Biochemist: How does a small helical protein grip a surface of strands and loops, where greasy side chains lie among backbone groups that need hydrogen-bond partners? That is the problem at this site on a Bacillaceae serine acetyltransferase.

The target sequence is: MMRKIRDIVLFTPHRAIFLYRLSNKIYNKGWTKTAYILKSINITLNGCEISPAAKIGKNLTICHTPGIVIGDGVVIGDNAKLFQNITLGTKDGSSPEYPIVGNNVTLFCGCVIVGNVTIGDNSVIGANSVVLNSVPTNSIAVGIPATCKAKVLVS

The starting 90-residue minibinder is: SKKEELARKLKEQIFDLKEFSKGQLVEQEIEFFLKPILEEVNKGNHKAALSNALNLMLVVEPYKNRSERHKQIWKKMEEMAETAKEVVKQ

Backbone model:
């Protein structure tokens, strides 16, 4: 318990995740205004904009917080690793088209994932990549626009 | 042995690549992959180390010609992957 409190106070990524988790709990209880206040505090303290409505699985790792944007309808599975300056959102804001990110996915810095796309389990999105189409499982997606290649497994 | 000599060379290449990539756009990807590559080499899991080296190349490939520094990073990655292949062949 003392280590968790210390980590939340001292380490920006742990603080950001704590605030998101609290905001999500409060949002799910129907206290929407309070949840969005917590989102605003997270922006001010940690530089990240994570919607209370987003659904993010267990064991989230945020390597660096500044410039992360995660929209309302975003779903992220378990064991995700997020770097700074990533965007998970809609294409135009008028549609509820949000990305669905699977388990064990790594999102490198500056990547943009928008619209109704799915990122398959165990996939990696390279830095500054723009993902406009779904990415299969066990894949690496890189580029603008991103193209996919299966991960290499030497057997 | 030849395998131990090549593994030592591979570890030196990992360290060199890590230091050479500091401050560059691809630093985070390189560090993310080099950690498990080194762990796998240390455990003798040379096929897994090679897999991670090849996947690192896939992630970095879009930037291989971004600058002279990135061309040199790419060359070092190719050399590291070739050494990893030679370890697996032993």
């Amino acid at each position: 318990m003392m280590r968790k409190i210390r980590d939340i106070v001292l380490f920006t990524p742990h603080r950001a995740i704590f605030l998101y988790r609290l905001s999500n709990k409060i949002y799910n209880k129907g206290w929407t205004k309070t949840a969005y206040i917590l989102k605003s505090i997270n922006i001010t303290l940690n530089g990240c904009e994570i919607s209370p409505a987003a659904k993010i699985g267990k064991n989230l790792t945020i390597c660096h917080t500044p410039g992360i944007v995660i929209g309302d309808g975003v779903v992220i599975g378990d064991n995700a690793k997020l770097f700074q300056n990533i965007t998970l959102g809609t294409k135009d804001g008028s549609s509820p088209e949000y990305p669905i990110v699977g388990n064990n996915v790594t999102l490198f810095c500056g990547c943009v994932i928008v619209g109704n796309v799915t990122i398959g389990d165990n996939s990696v999105i390279g830095a500054n990549s723009v993902v406009l189409n779904s990415v299969p499982t066990n894949s690496i997606a890189v580029g603008i626009p991103a193209t996919c290649k299966a991960k290499v497994l030497v057997s | 042995s030849k395998k131990e000599e090549l593994a030592r060379k591979l570890k030196e290449q990992i360290f060199d690549l890590k230091e050479f990539s500091k401050g560059q756009l691809v630093e985070q990807e390189i560090e993310f992959f080099l950690k498990p590559i080194l762990e796998e080499v240390n455990k003798g899991n040379h096929k897994a180390a090679l897999s991670n080296a090849l996947n690192l190349m896939l992630v970095v490939e879009p930037y291989k010609n971004r600058s002279e520094r990135h061309k040199q990073i790419w060359k070092k990655m190719e050399e590291m992957a070739e050494t990893a292949k030679e370890v697996v062949k032993q």

Structural biologist: The binder's second helix lies against the target's F83 and F108, while its third runs past V142 and I140 to the tail ending at S155. Every structure and binding outcome here is computed, not measured. We compare each mutant with the template, meaning the best design so far, which is initially the starting sequence.

Biochemist: Is K47L+E61L a predicted gain, loss or neutral for binding?

Structural biologist: A large predicted loss. In the third helix, binder K47 touches target V154 and S155 and hydrogen-bonds to the S155 backbone, while binder E61 forms a salt bridge with target K149. Leucine side chains can make neither polar link. The mutant has no reliable placement on the target, so I cannot apportion the damage. The template stays.

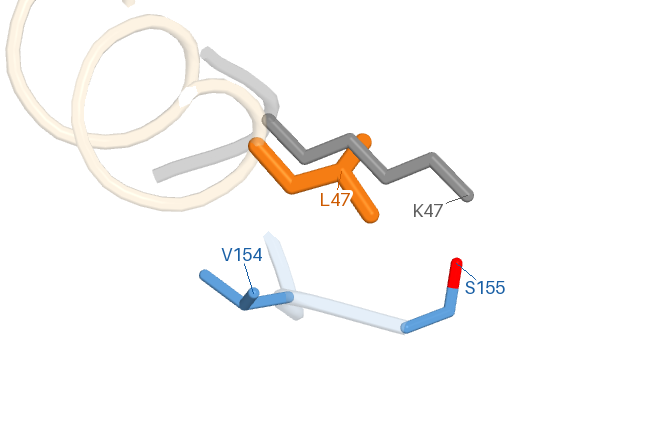
K47L beside target V154 and S155, with the old side chain gray, the new one orange and target residues blue. Only one of the repeated predictions is pictured each time, with dashes for its possible hydrogen bonds; the text counts only contacts that most of the models share.

Biochemist: Does S51L+Y63W disrupt association with the target?

Structural biologist: Yes, severely, in the prediction. Binder S51 and Y63, both in the third helix, hydrogen-bond to the backbone of target V154 and A127, respectively. Each change trades a hydroxyl-bearing side chain for a bulkier one. Either could be responsible, and the modelled complex is too uncertain to tell. Neither is kept.

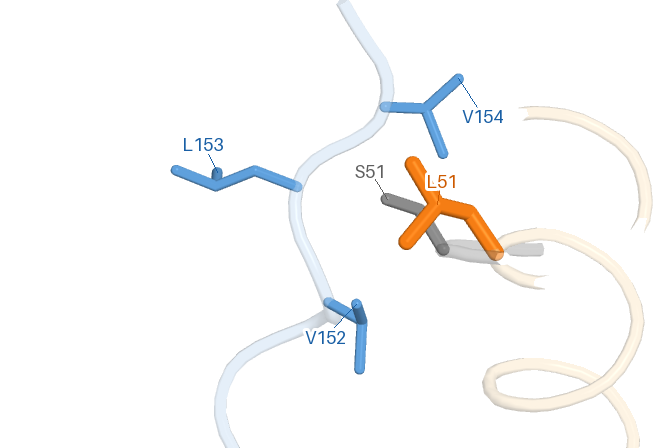
S51L near target V152, L153 and V154.

Biochemist: Up, down or flat: where does E29I+V59W send predicted binding?

Structural biologist: Far down. Binder E29, in the second helix, rests against target F108 and hydrogen-bonds to the A127 backbone. Binder V59, in the third, touches target I140. Isoleucine removes a polar group and tryptophan may crowd the interface, but no dependable arrangement emerges to test either idea. We keep the template.

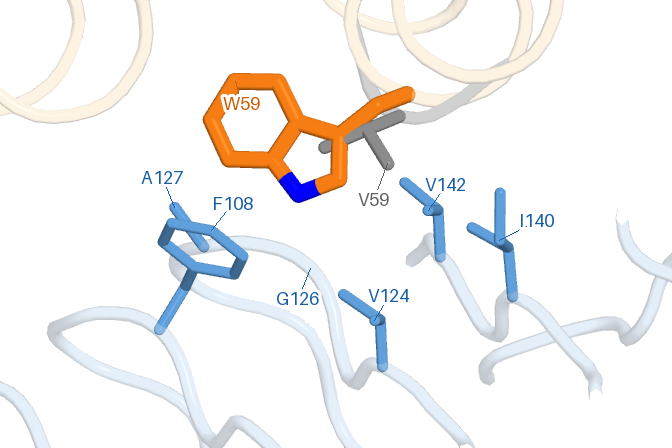
V59W among target F108, V124, I140 and V142.

Biochemist: Would L54K be expected to help or hurt?

Structural biologist: Hurt. Lysine still touches target V152, as the leucine does from the third helix. However, binder L50 loses target V154, and binder K47 no longer nestles against V154 and S155. I infer that a charge suits this greasy stretch poorly and loosens the neighboring contacts. Leucine stays.

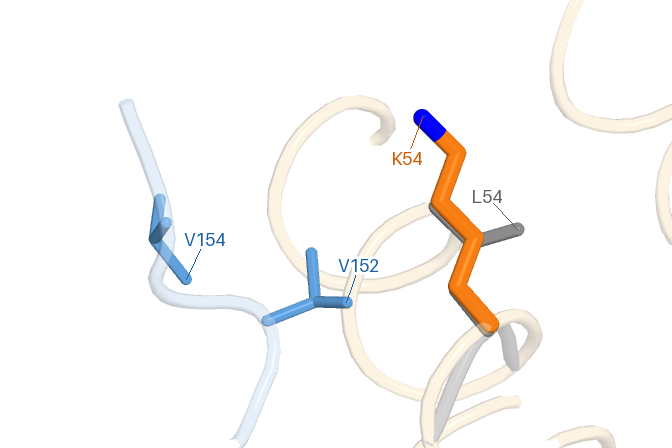
L54K beside target V152 and V154.

Biochemist: How would you label P62R: gain, loss or neutral?

Structural biologist: A predicted gain. The proline, late in the third helix, touches target V142. Arginine preserves that contact and adds a hydrogen bond to the backbone of target A127. Its hydrocarbon stem seems suited to the valine, and its polar tip to the loop. This mutant becomes the template.

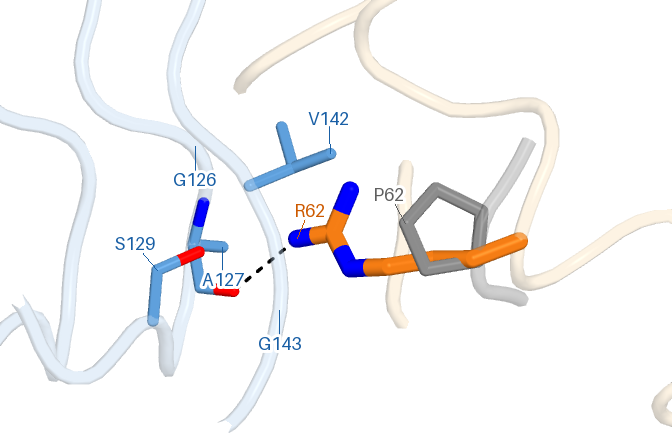
P62R near target A127, S129, V142 and G143.

Biochemist: Does E12K+V59L disrupt the association?

Structural biologist: No, association is predicted to improve. Binder position 12, in the first helix, has no lasting target contact with either side chain. At binder position 59, valine reaches only target I140, whereas leucine also meets F108 and V124. Better filling of that hydrophobic patch is a plausible explanation, though the pair does not isolate it. Both changes enter the template.

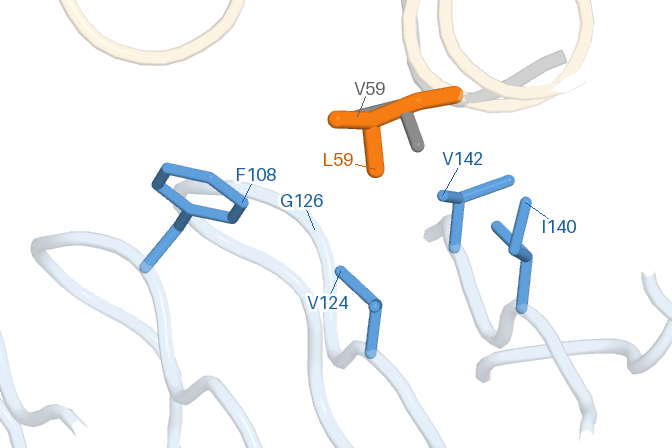
V59L among target F108, V124 and I140.

Biochemist: Is binding up, down or flat with V41N+A81V?

Structural biologist: Essentially flat, as computed. Binder position 41 is in the second helix and binder position 81 in the fourth. One becomes more polar and the other bulkier, but neither engages the target consistently before or after. We keep neither.

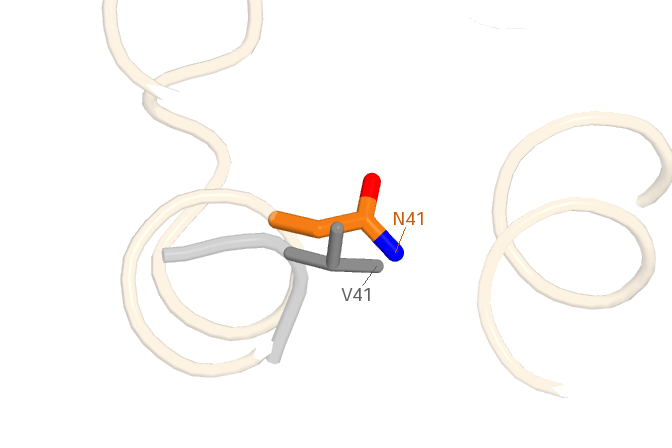
V41N, with no target residue near enough to draw.

Biochemist: Would A81V alone help or hurt?

Structural biologist: Neither, really, in the model. Like the binder's alanine, the valine stays clear of the target, so its extra hydrocarbon has nothing there to cover. The template is unchanged.

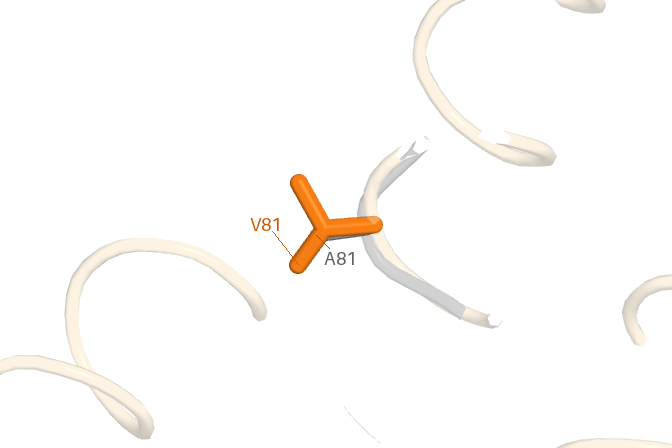
A81V, with no target residue close enough to show.

Biochemist: Gain, loss or neutral for N45D?

Structural biologist: Predicted to be about neutral. This puts a negative charge in a binder loop, where neither asparagine nor aspartate finds a regular partner on the target. It is not carried forward.

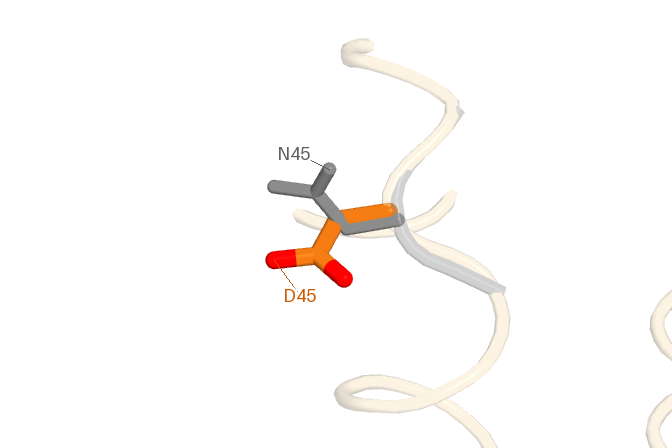
N45D, with no target residue within drawing range.

Biochemist: Does L59A disrupt the binder's association?

Structural biologist: Yes, heavily, according to the prediction. Binder L59 spans target F108, V124 and I140, while alanine only grazes I140 and V142. Binder F32 also loses target F83, and binder F33 loses F108. Binder Y63 regains a hydrogen bond to the target's A127 backbone, which the current template lacks, but that evidently falls short. Emptying the patch seems to unsettle the second helix too. We retain leucine.

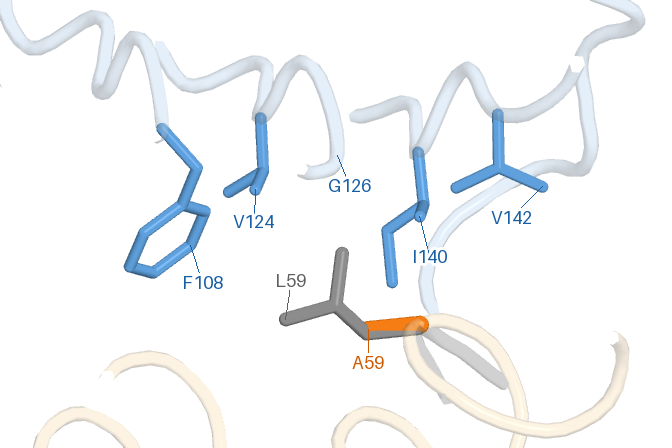
L59A facing target F108, V124, I140 and V142.

Biochemist: And R69K: up, down or flat?

Structural biologist: The prediction is roughly flat. The change preserves a positive charge in the binder's fourth helix, and neither side chain holds on to the target. The template stands.

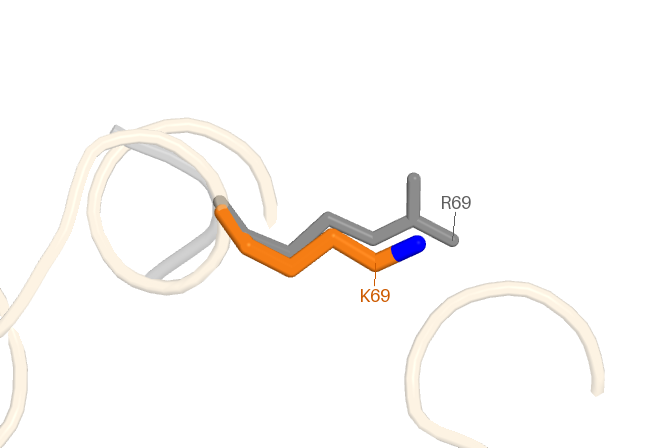
R69K, with no target residue nearby to draw.

Biochemist: Would Q28N+L50V help or hurt the interaction?

Structural biologist: It is expected to hurt. In the second helix, binder Q28 touches target F83 and hydrogen-bonds to Q84, and the shorter asparagine keeps only F83. In the third, binder V50 still touches target V154 as leucine does. Binder K47 loses its hydrogen bond to the target's S155 backbone, although binder Y63 gains one to that of A127. Shorter reach may be the trouble, but I cannot single out either change. Both are dropped.

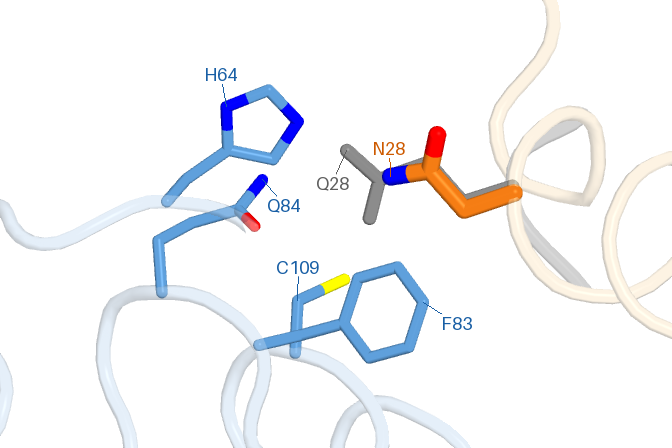
Q28N near target H64, F83 and Q84.

Biochemist: What label does L59I get?

Structural biologist: A predicted loss. Isoleucine keeps target V124 and I140 but misses F108. It is the same size as leucine, yet branches closer to the backbone, so shape appears to matter as well as greasiness. Leucine remains.

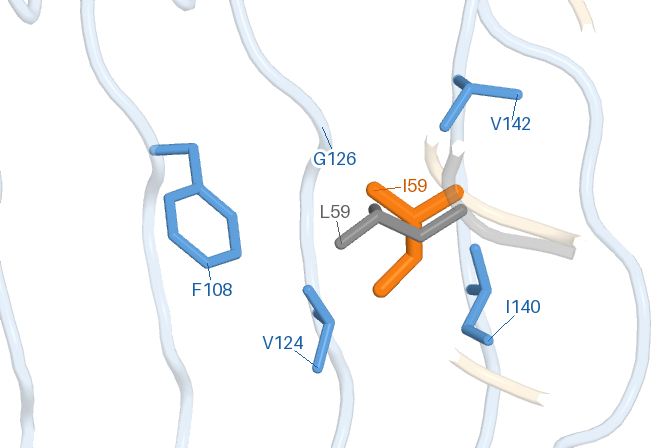
L59I beside target F108, V124 and I140.

Biochemist: Does L59F+R62K disrupt association?

Structural biologist: Yes, the modelled disruption is large. Binder F59 keeps leucine's partners and adds target G126 and V142. Binder K62 still touches V142, but hydrogen-bonds to its backbone instead of that of target A127. Meanwhile, in the second helix, binder Q28 loses its hydrogen bond to target Q84, binder E29 its close fit against target A127, and binder F32 its contact with target F83. This pair alone cannot separate the causes, and neither change is adopted.

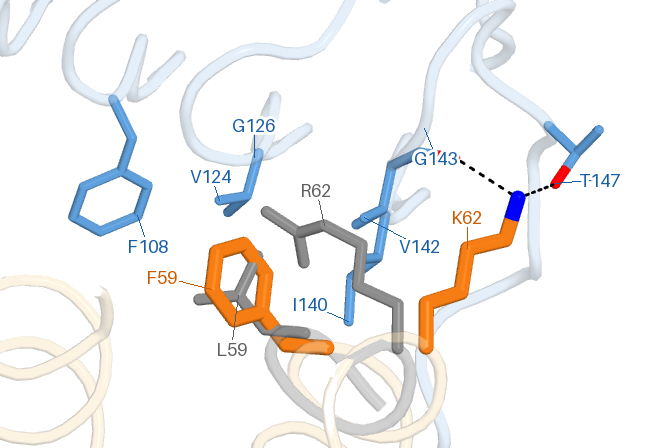
L59F+R62K among target F108, V124, G126, I140 and V142.

Biochemist: Does K47F move binding up, down or leave it flat?

Structural biologist: Sharply down, in the prediction. Phenylalanine touches target V154 and S155 just as lysine does, but cannot hydrogen-bond to the S155 backbone. The polar tip therefore seems important, which also fits the result for K47L+E61L. We hold on to lysine.

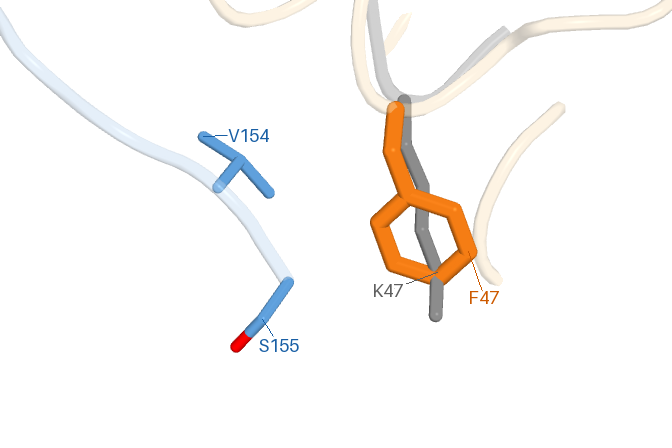
K47F against target V154 and S155.

Biochemist: Would E29A+Y63M help or hurt?

Structural biologist: Hurt a great deal, as modelled. In the template, binder E29 lies against target F108 and A127 and hydrogen-bonds to the A127 backbone, while binder Y63 only skims target A127 and N128. The mutant finds no convincing position on the target. I suspect the missing glutamate, but neither change is examined alone. The template is retained.

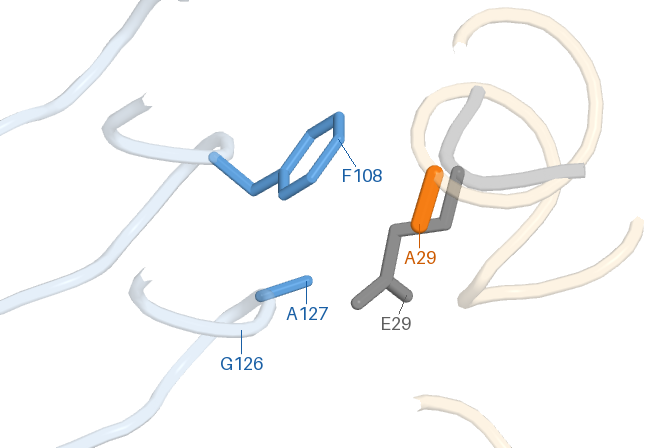
E29A near target F108, G126 and A127.

Biochemist: Is R62M a gain, a loss or neutral?

Structural biologist: A predicted loss. Methionine keeps target V142 and adds G143, but gives up arginine's hydrogen bond to the A127 backbone. Binder Y63 picks up a bond to that backbone, apparently without compensating. Since proline also fares worse than arginine here, I infer that nonpolar contact meets only part of this position's needs. Arginine stays.

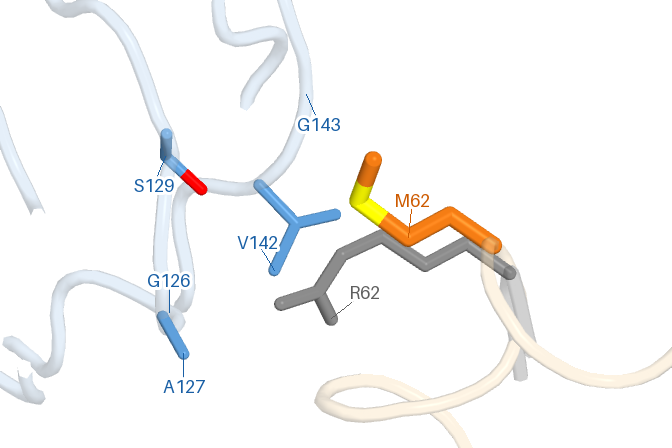
R62M near target A127, V142 and G143.

Biochemist: Does L59F by itself disrupt association?

Structural biologist: Yes, it is predicted to do so strongly. The ring retains target F108, V124 and I140 and adds I125, G126 and V142. Yet binder Q28 loses its hydrogen bond to target Q84, and binder F32 parts from target K81 and F83. The ring may wedge the second helix away, gaining local contact at the expense of the wider fit. So L59F suffices for a large predicted loss without R62K, and it is set aside.

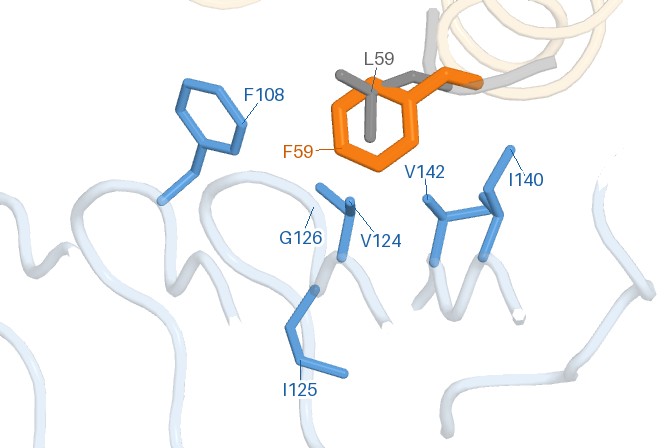
L59F among target F108, V124, I125, G126, I140 and V142.

Biochemist: Which design comes out best overall?

Structural biologist: The one carrying E12K+V59L+P62R. It is predicted to bind better than the starting design, with a confidently modelled interface.

Its sequence is: SKKEELARKLKKQIFDLKEFSKGQLVEQEIEFFLKPILEEVNKGNHKAALSNALNLMLLVERYKNRSERHKQIWKKMEEMAETAKEVVKQ

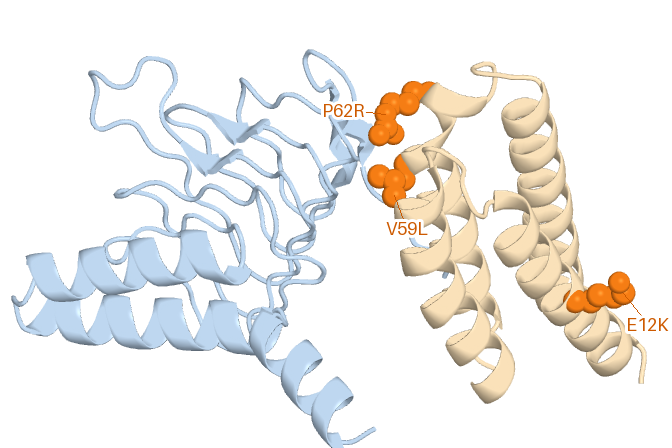
The whole final complex, with the target pale blue, the binder pale orange and side chains that differ from the start shown as orange spheres.

Biochemist: What does this target want from a binder, then?

Structural biologist: The predictions favor closely fitted hydrophobic side chains, flanked by polar ones that reach the target's backbone. Binder position 59 does best with leucine against target F108, V124 and I140. Binder position 62 favors arginine, which covers target V142 and bonds to A127. Along the target's tail, the preferences are lysine at binder position 47, bonding to S155, and leucine at binder position 54, against V152.

The modelled interface also rests on positions changed only in pairs or not at all, so their individual worth is less certain. Binder F32, F33, L50 and L58 supply nonpolar contact. Binder E29, S51 and N55 bond to the target's backbone, binder Q28 bonds to target Q84, and binder E61 pairs with target K149.

The predictions argue against alanine, isoleucine or phenylalanine at binder position 59, lysine at 54, and purely nonpolar replacements at 47 or 62. Changes made only away from the interface have little predicted effect, and extra contact at one position is a poor bargain when the neighboring helix loses its hold.